The target is a bacterial biotin/lipoyl-binding protein.

Target sequence: MNDEFKDLFVDGSNYKTKLTRKFGLRKIKPEVDDPKIIKAFIPGLIKAVYVKEGDSVRRGDKLLVLEAMKMENQILSATKGTVKKINVEAGKVVVKGEILLEIE

Starting minibinder sequence: PSPLEEILGNFLFMLQQIFHDKDFLEFVKEELKKVRSTKDFVKVYEKLRKFLIEELGYSEDGPEFFLFETVYLNIKRELEKLENQ

All structures and effects described here are computed predictions, and none has been checked by experiment.

The first mutant combines D21E, in a binder loop, with N74E, in helix 4, and is expected to be a much weaker binder than the starting design. Originally, binder Asp21 forms a salt bridge with target Arg21, while binder Asn74 rests against target Asn73 and hydrogen bonds to the backbone of target Gln74. The mutant has no reliably predicted binding mode, so its contacts cannot show which substitution is responsible. The starting design remains the parent sequence.

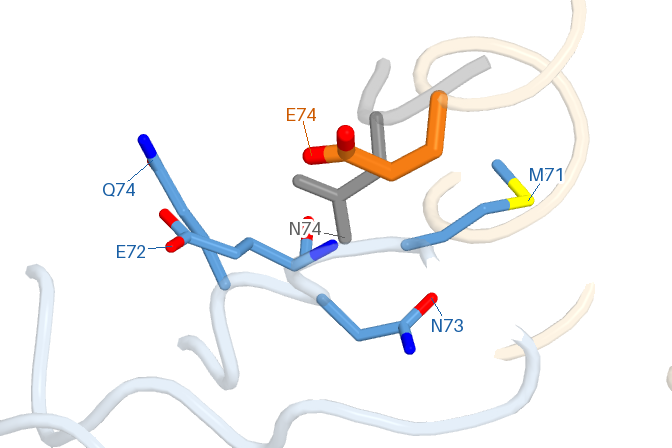
N74E beside target Met71, Glu72, Asn73 and Gln74, with the old side chain in gray, the new one in orange and target residues in blue. Throughout, dashed lines are the polar contacts of just the one model drawn; the description keeps to bonds found in a majority of the models.

With E64S, in helix 4, predicted affinity increases. Binder Glu64 places a negative charge close to target Asp33, whereas the neutral serine hydrogen bonds to target Glu31 through both its backbone and its side chain. The binder repositions and gives up the salt bridge from its Asp21 to target Arg21. Relief of charge repulsion, perhaps helped by the new hydrogen bonds, probably outweighs that loss. This mutant becomes the parent sequence.

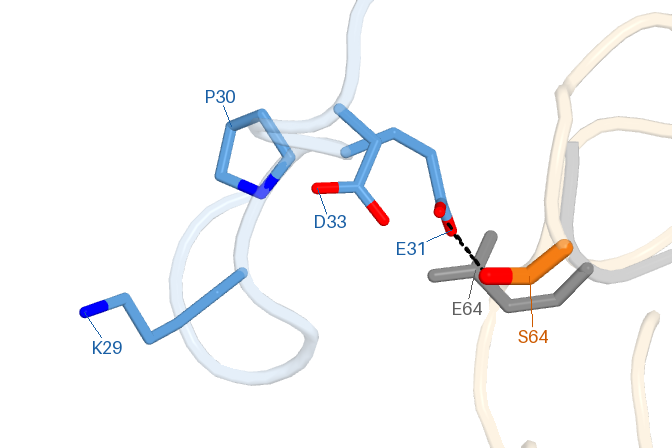
E64S with target Lys29, Pro30, Glu31 and Asp33.

Pairing F13Q in helix 1 with L56A in helix 3 is computed to be unfavorable. Glutamine still lies against target Met69, as the phenylalanine does, but alanine loses the leucine's contact with target Ile28. The binder moves, and its Phe19 meets Ile28 instead. Both substitutions remove hydrophobic surface, so either could account for the result, and neither is kept.

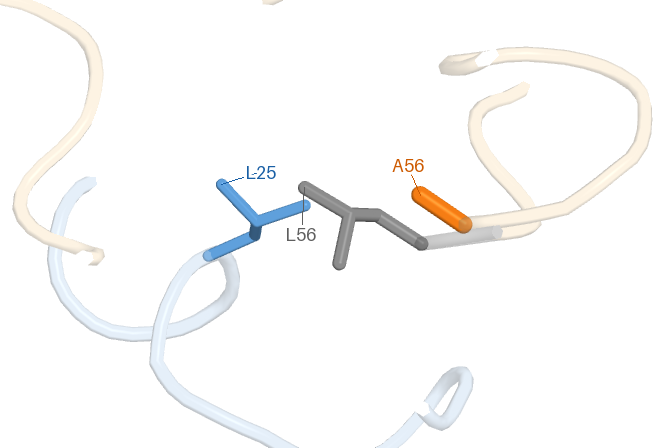
L56A near target Leu25, with the old binder superimposed on the new pose.

Predicted affinity decreases when Q17K in helix 1 is combined with R77K in helix 4. Binder Gln17 contacts target Ile42 and hydrogen bonds to target Lys96. Lysine keeps only the Ile42 contact, consistent with its inability to accept a hydrogen bond from another lysine. At binder position 77, arginine leans on target Gln74, while lysine finds no lasting partner in the altered pose. Either loss may matter, and the parent sequence is retained.

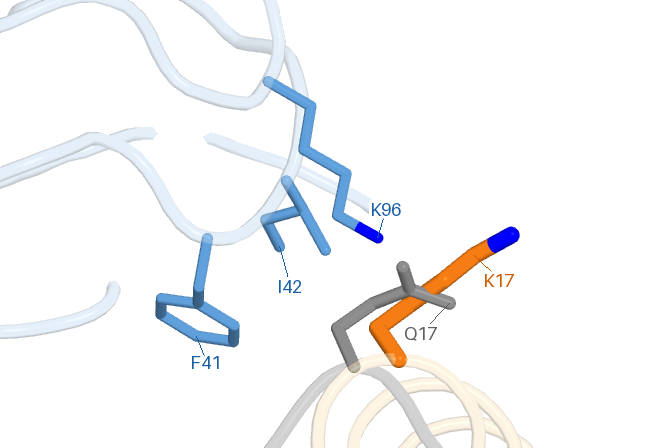
Q17K with target Phe41, Ile42 and Lys96.

A mutant carrying M14T in helix 1 and F66Q in helix 4 is expected to bind far more weakly. In the parent sequence, Met14 nestles among target Phe41, Ile42, Met69 and Met71, and Phe66 covers target Arg59, Leu76, Ser77 and Ala78. The mutant cannot be placed on the target with confidence and is dropped. Smaller, more polar side chains plausibly fill these sites poorly, although their separate effects are unknown.

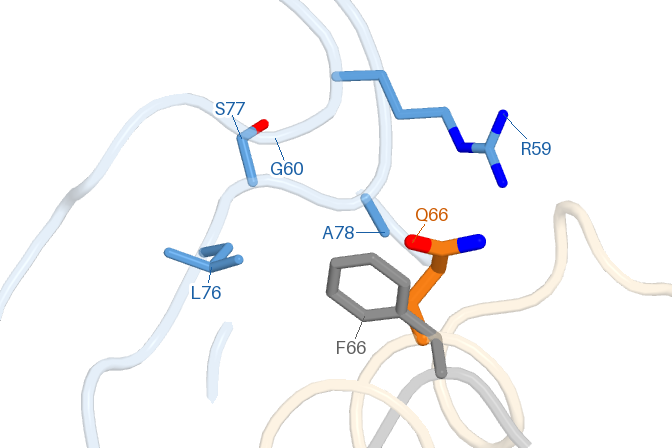
F66Q with target Arg59, Gly60, Leu76, Ser77 and Ala78.

F66I together with N74H, both in helix 4, is computed to be strongly unfavorable. Isoleucine replaces the flat ring lying on the patch around target Leu76, and histidine replaces the amide bonded to the backbone of target Gln74. No dependable complex emerges, so disruption at either site is only an inference. The parent sequence stays the same.

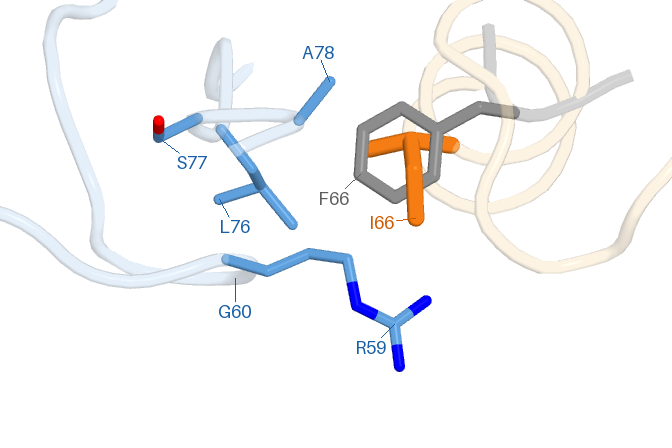
F66I with target Arg59, Gly60, Leu76, Ser77 and Ala78.

With M14V in helix 1 and L56F in helix 3, predicted affinity decreases sharply. Valine keeps the methionine's contacts with target Phe41, Ile42 and Met69 but does not reach Met71. Phenylalanine retains the leucine's contact with target Ile28 and adds Phe23 and Arg26. As the binder shifts, its Phe19, Asp21 and Asp23 also meet target Pro30, Ile28 and Phe23, respectively. These additions may be poor compensation for a shorter side chain at position 14, or the shift itself may be costly. Neither substitution is carried forward.

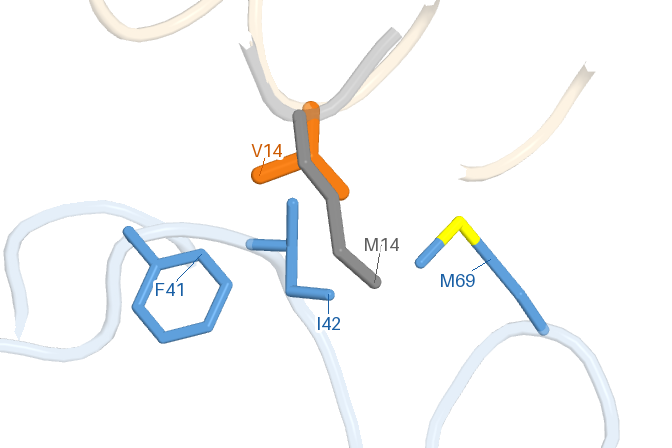
M14V with target Phe41, Ile42 and Met69, with the old binder overlaid on the new pose.

F51Y, in helix 3, leaves predicted affinity essentially unchanged. Neither ring makes a persistent contact with the target, which may be why the added hydroxyl is tolerated. The pose does change, giving binder Gly57 a backbone-to-backbone hydrogen bond with target Lys29 and bringing binder Tyr58 against the same residue. These contacts bring no evident benefit, and Phe51 stays.

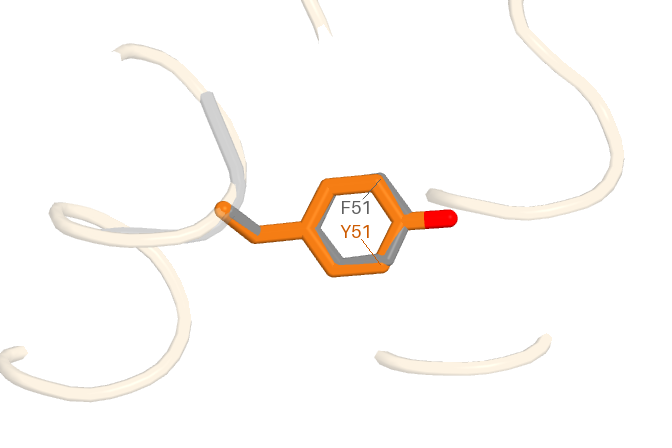
F51Y, with the old binder superimposed on the new pose and no target residue near enough to draw.

N74H on its own is expected to give a much weaker binder. The parent sequence's Asn74 fits against target Asn73 and bonds to the backbone of target Gln74; with histidine, no reliable arrangement of the complex is found. The bulkier ring probably cannot reproduce the geometry of the small amide. This substitution alone could explain the earlier result for F66I with N74H, and it is discarded.

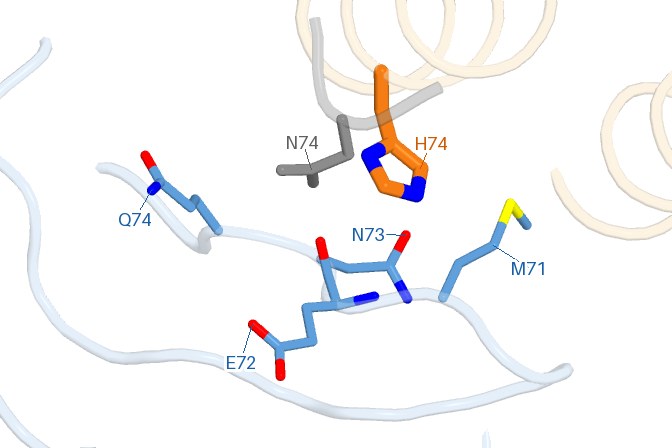
N74H with target Met71, Glu72, Asn73 and Gln74.

Combining E6Q in helix 1 with F66I causes a large decrease in predicted affinity. Binder Glu6 forms a salt bridge with target Lys70, whereas neutral glutamine has no stable partner. Isoleucine retains target Arg59 and Ala78 but loses Leu76 and Ser77, suggesting that it cannot span the patch as phenylalanine does. In the shifted pose, binder Tyr58 reaches target Lys29 and binder Glu60 and Asp61 engage target Arg59, while binder Arg77 leaves target Gln74. Either substitution could be costly, and neither is adopted.

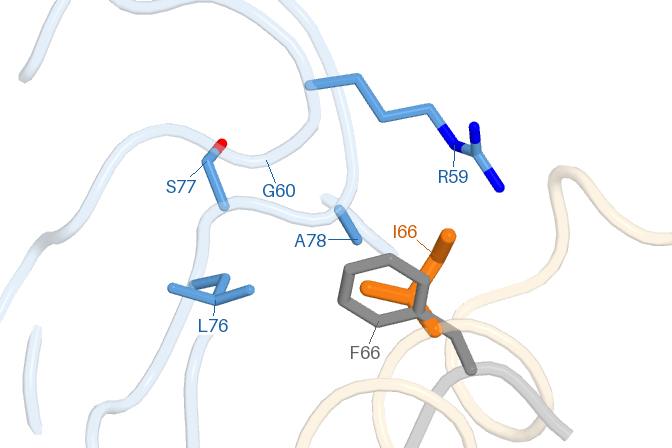
F66I beside target Arg59, Gly60 and Leu76 through Ala78.

The mutant with I7L in helix 1 and G62S in the loop before helix 4 is expected to be a stronger binder. Leu7 reaches target Met71, which the isoleucine does not consistently touch. Neither glycine nor serine at position 62 holds a target contact, but nearby binder Glu60 gains a backbone hydrogen bond to target Arg59, and binder Pro63 meets target Pro35. Better hydrophobic packing, a less flexible loop or both may be responsible. Both substitutions enter the parent sequence.

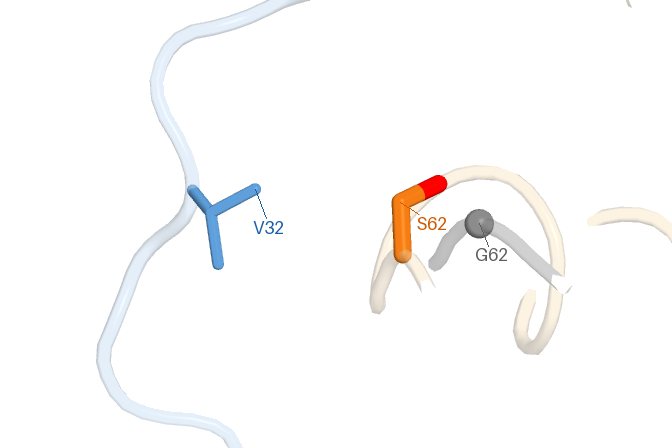
G62S with target Val32.

S59E, in that same binder loop, and S64K are together computed to be roughly neutral. Position 59 has no regular target partner before or after. Binder Ser64 by now only grazes target Pro30, whereas lysine lies along target Glu31 and forms a salt bridge with it. Binder Ile18 also meets target Phe41. The added contacts do not explain the lack of improvement, and the pair is not kept.

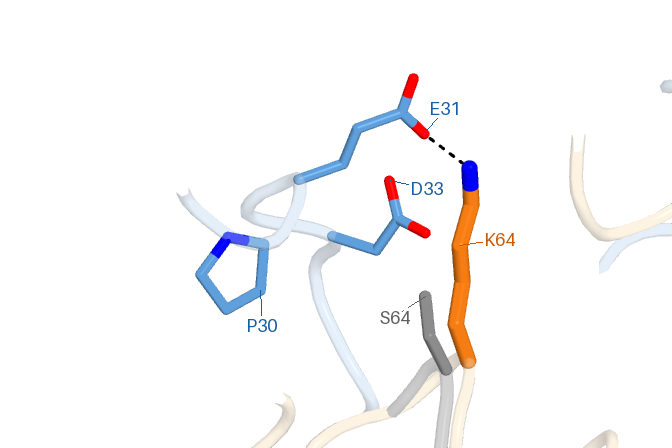
S64K with target Pro30, Glu31 and Asp33.

For L56F with N74E, predicted affinity decreases steeply. Phenylalanine lies against target Phe23 and Ile28, replacing the leucine's backbone hydrogen bond with Ile28. Glutamate loses the asparagine's bond to the backbone of target Gln74 and only skims that strand. The binder shifts, gaining contacts with target Ile42 and Arg59, but its Asn10 and Glu78 leave target Met71 and its Thr70 leaves target Leu76. A longer, charged residue probably suits binder position 74 poorly, though L56F may contribute. The parent sequence is unchanged.

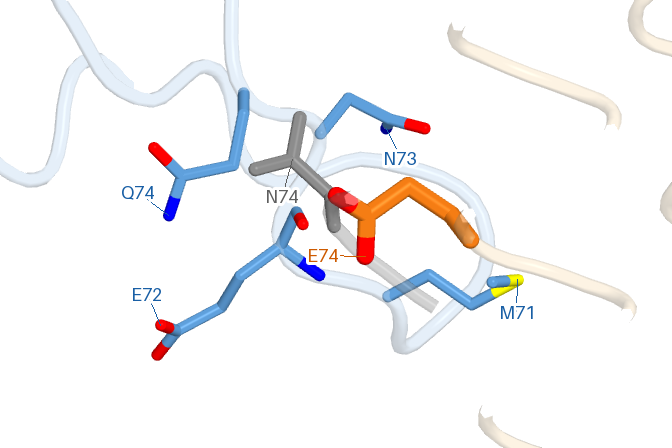
N74E alongside target Met71 through Gln74.

The single substitution I75A, in helix 4, is computed to be highly unfavorable. Isoleucine presses against target Met71, which alanine scarcely reaches. Binder Asn10 also loses Met71, and binder Asp23 and Thr70 lose target Arg26 and Leu76, respectively. New contacts with target Phe41, Ile42 and Asn73 do not make up the difference. Hydrophobic bulk beside Met71 appears to be important, and Ile75 is retained.

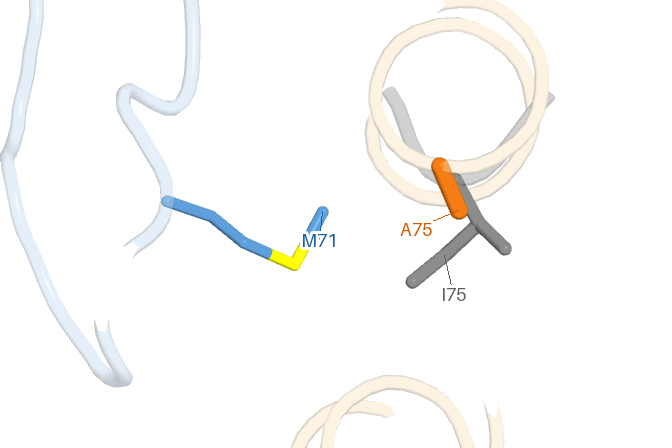
I75A with target Met71.

The loop mutant D61E is expected to bind about as well as the parent sequence. Aspartate and glutamate both just brush target Arg59, so preserving the charge while lengthening the side chain plausibly changes little. The backbone hydrogen bond from binder Glu60 to target Arg59 disappears without an apparent penalty. Asp61 stays.

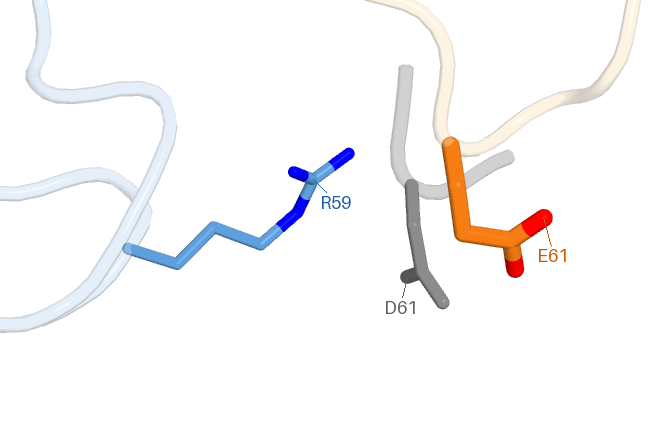
D61E with target Arg59.

F66M and L67H, neighbors in helix 4, together decrease predicted affinity greatly. Like isoleucine before it, methionine contacts target Arg59 and Ala78 but misses Leu76 and Ser77. Histidine still meets target Phe41, though it is a more polar partner than leucine. Binder helix 1 gains contacts with target Phe41, Ile42 and Lys96, but loses the Glu6 salt bridge to target Lys70 and the Asn10 hydrogen bond to the backbone of target Met69. Poorer packing at either substituted position could unsettle the interface, and both substitutions are dropped.

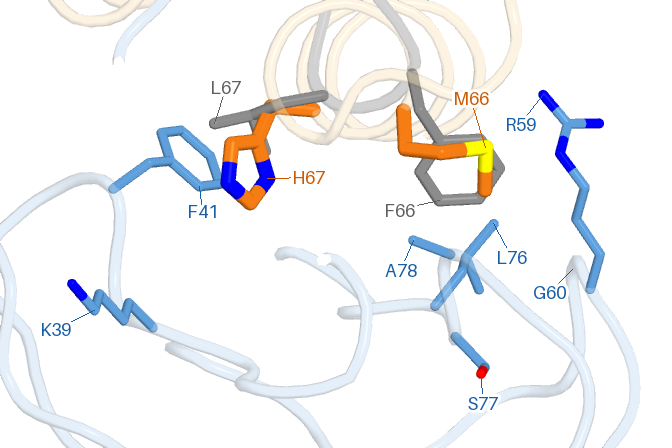
F66M and L67H with target residues including Phe41, Arg59, Leu76, Ser77 and Ala78.

The combination of E55N in helix 3 and N74H is expected to be a far weaker binder. Binder Glu55 has only a marginal contact with target Arg26, while binder Asn74 sits against target Asn73 and Gln74 and bonds to the latter's backbone. The mutant's placement is too uncertain to describe new contacts. N74H alone behaves the same way, so it is the likely cause, and E55N does not rescue it. Neither is kept.

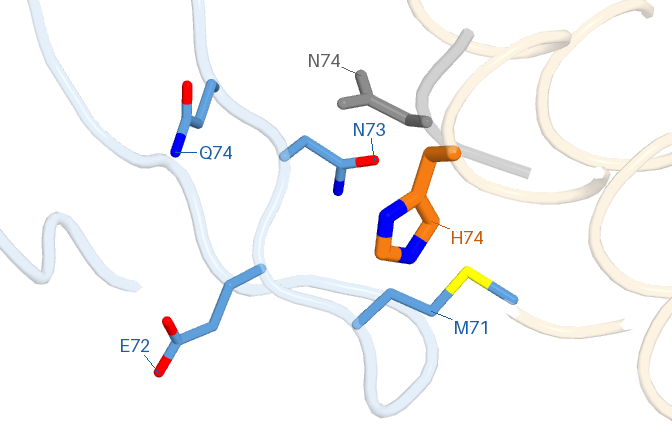
N74H alongside target Met71 through Gln74.

With L32A in helix 2 and S64R, predicted affinity increases. Binder position 32 has no sustained target contact as either residue. Arginine replaces the serine's glancing contact with target Pro30 by lying along target Glu31 and Asp33 and forming a salt bridge with Asp33. Binder Ile18 gains target Phe41, while binder Asp23 and Thr70 lose target Arg26 and Leu76. Arginine's fit to the acidic loop is the most direct explanation, although an indirect effect of L32A cannot be excluded. Both substitutions are carried forward.

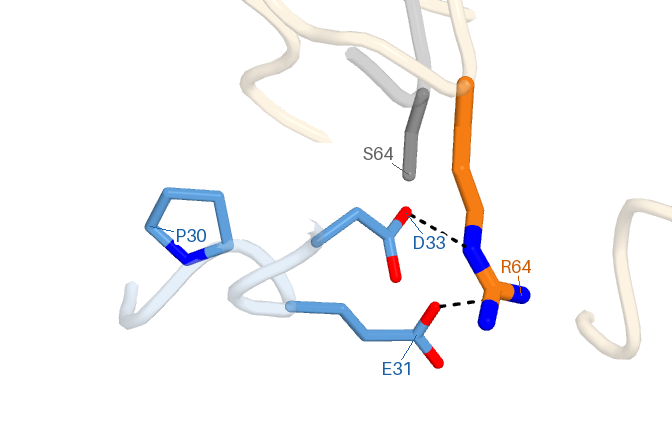
S64R with target Pro30, Glu31 and Asp33.

The best design overall carries I7L, L32A, G62S and E64R relative to the start. It is expected to be a much stronger binder than the starting design, and its interface is predicted with confidence.

Final sequence: PSPLEELLGNFLFMLQQIFHDKDFLEFVKEEAKKVRSTKDFVKVYEKLRKFLIEELGYSEDSPRFFLFETVYLNIKRELEKLENQ

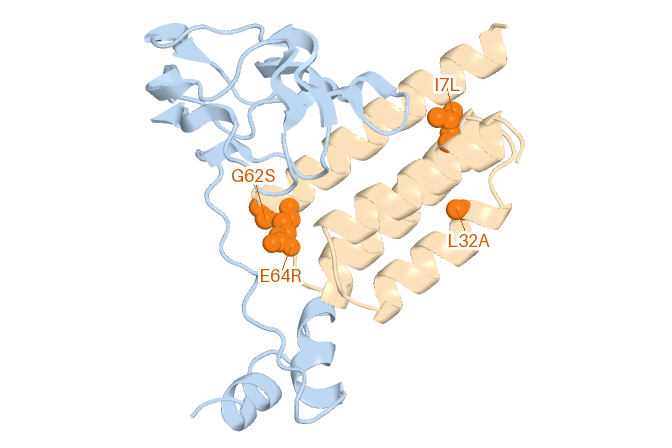
The whole final complex, with the target in pale blue, the binder in pale orange and side chains that differ from the start as orange spheres.

The predictions favor a binder whose helices 1 and 4 surround target Phe41, Ile42, Met69 and Met71 with substantial hydrophobic side chains. Binder Leu7, Phe13, Met14, Ile18, Leu67, Val71 and Ile75 supply this surface, with the clearest evidence for bulk at position 75. At binder position 66, phenylalanine spans target Arg59, Leu76, Ser77 and Ala78 more fully than isoleucine or methionine, although every replacement there comes with another substitution.

Among polar residues, the predictions most clearly favor the small amide of binder Asn74, bonded to the backbone of target Gln74. The best design also keeps acidic Glu6 opposite target Lys70, and the amides of Asn10 and Gln17 bonded to the target's Met69 backbone and Lys96, respectively. At binder position 64, facing target Glu31 and Asp33, serine is preferred to glutamate and arginine may be better still, though the lysine mutant suggests that positive charge alone does not guarantee a gain.

The changes to avoid, according to these predictions, are an acid at binder position 64, histidine and probably glutamate at 74, and smaller or more polar side chains in the main hydrophobic patches. Extra contacts along the edge of the interface do not appear to compensate for losses at those central sites.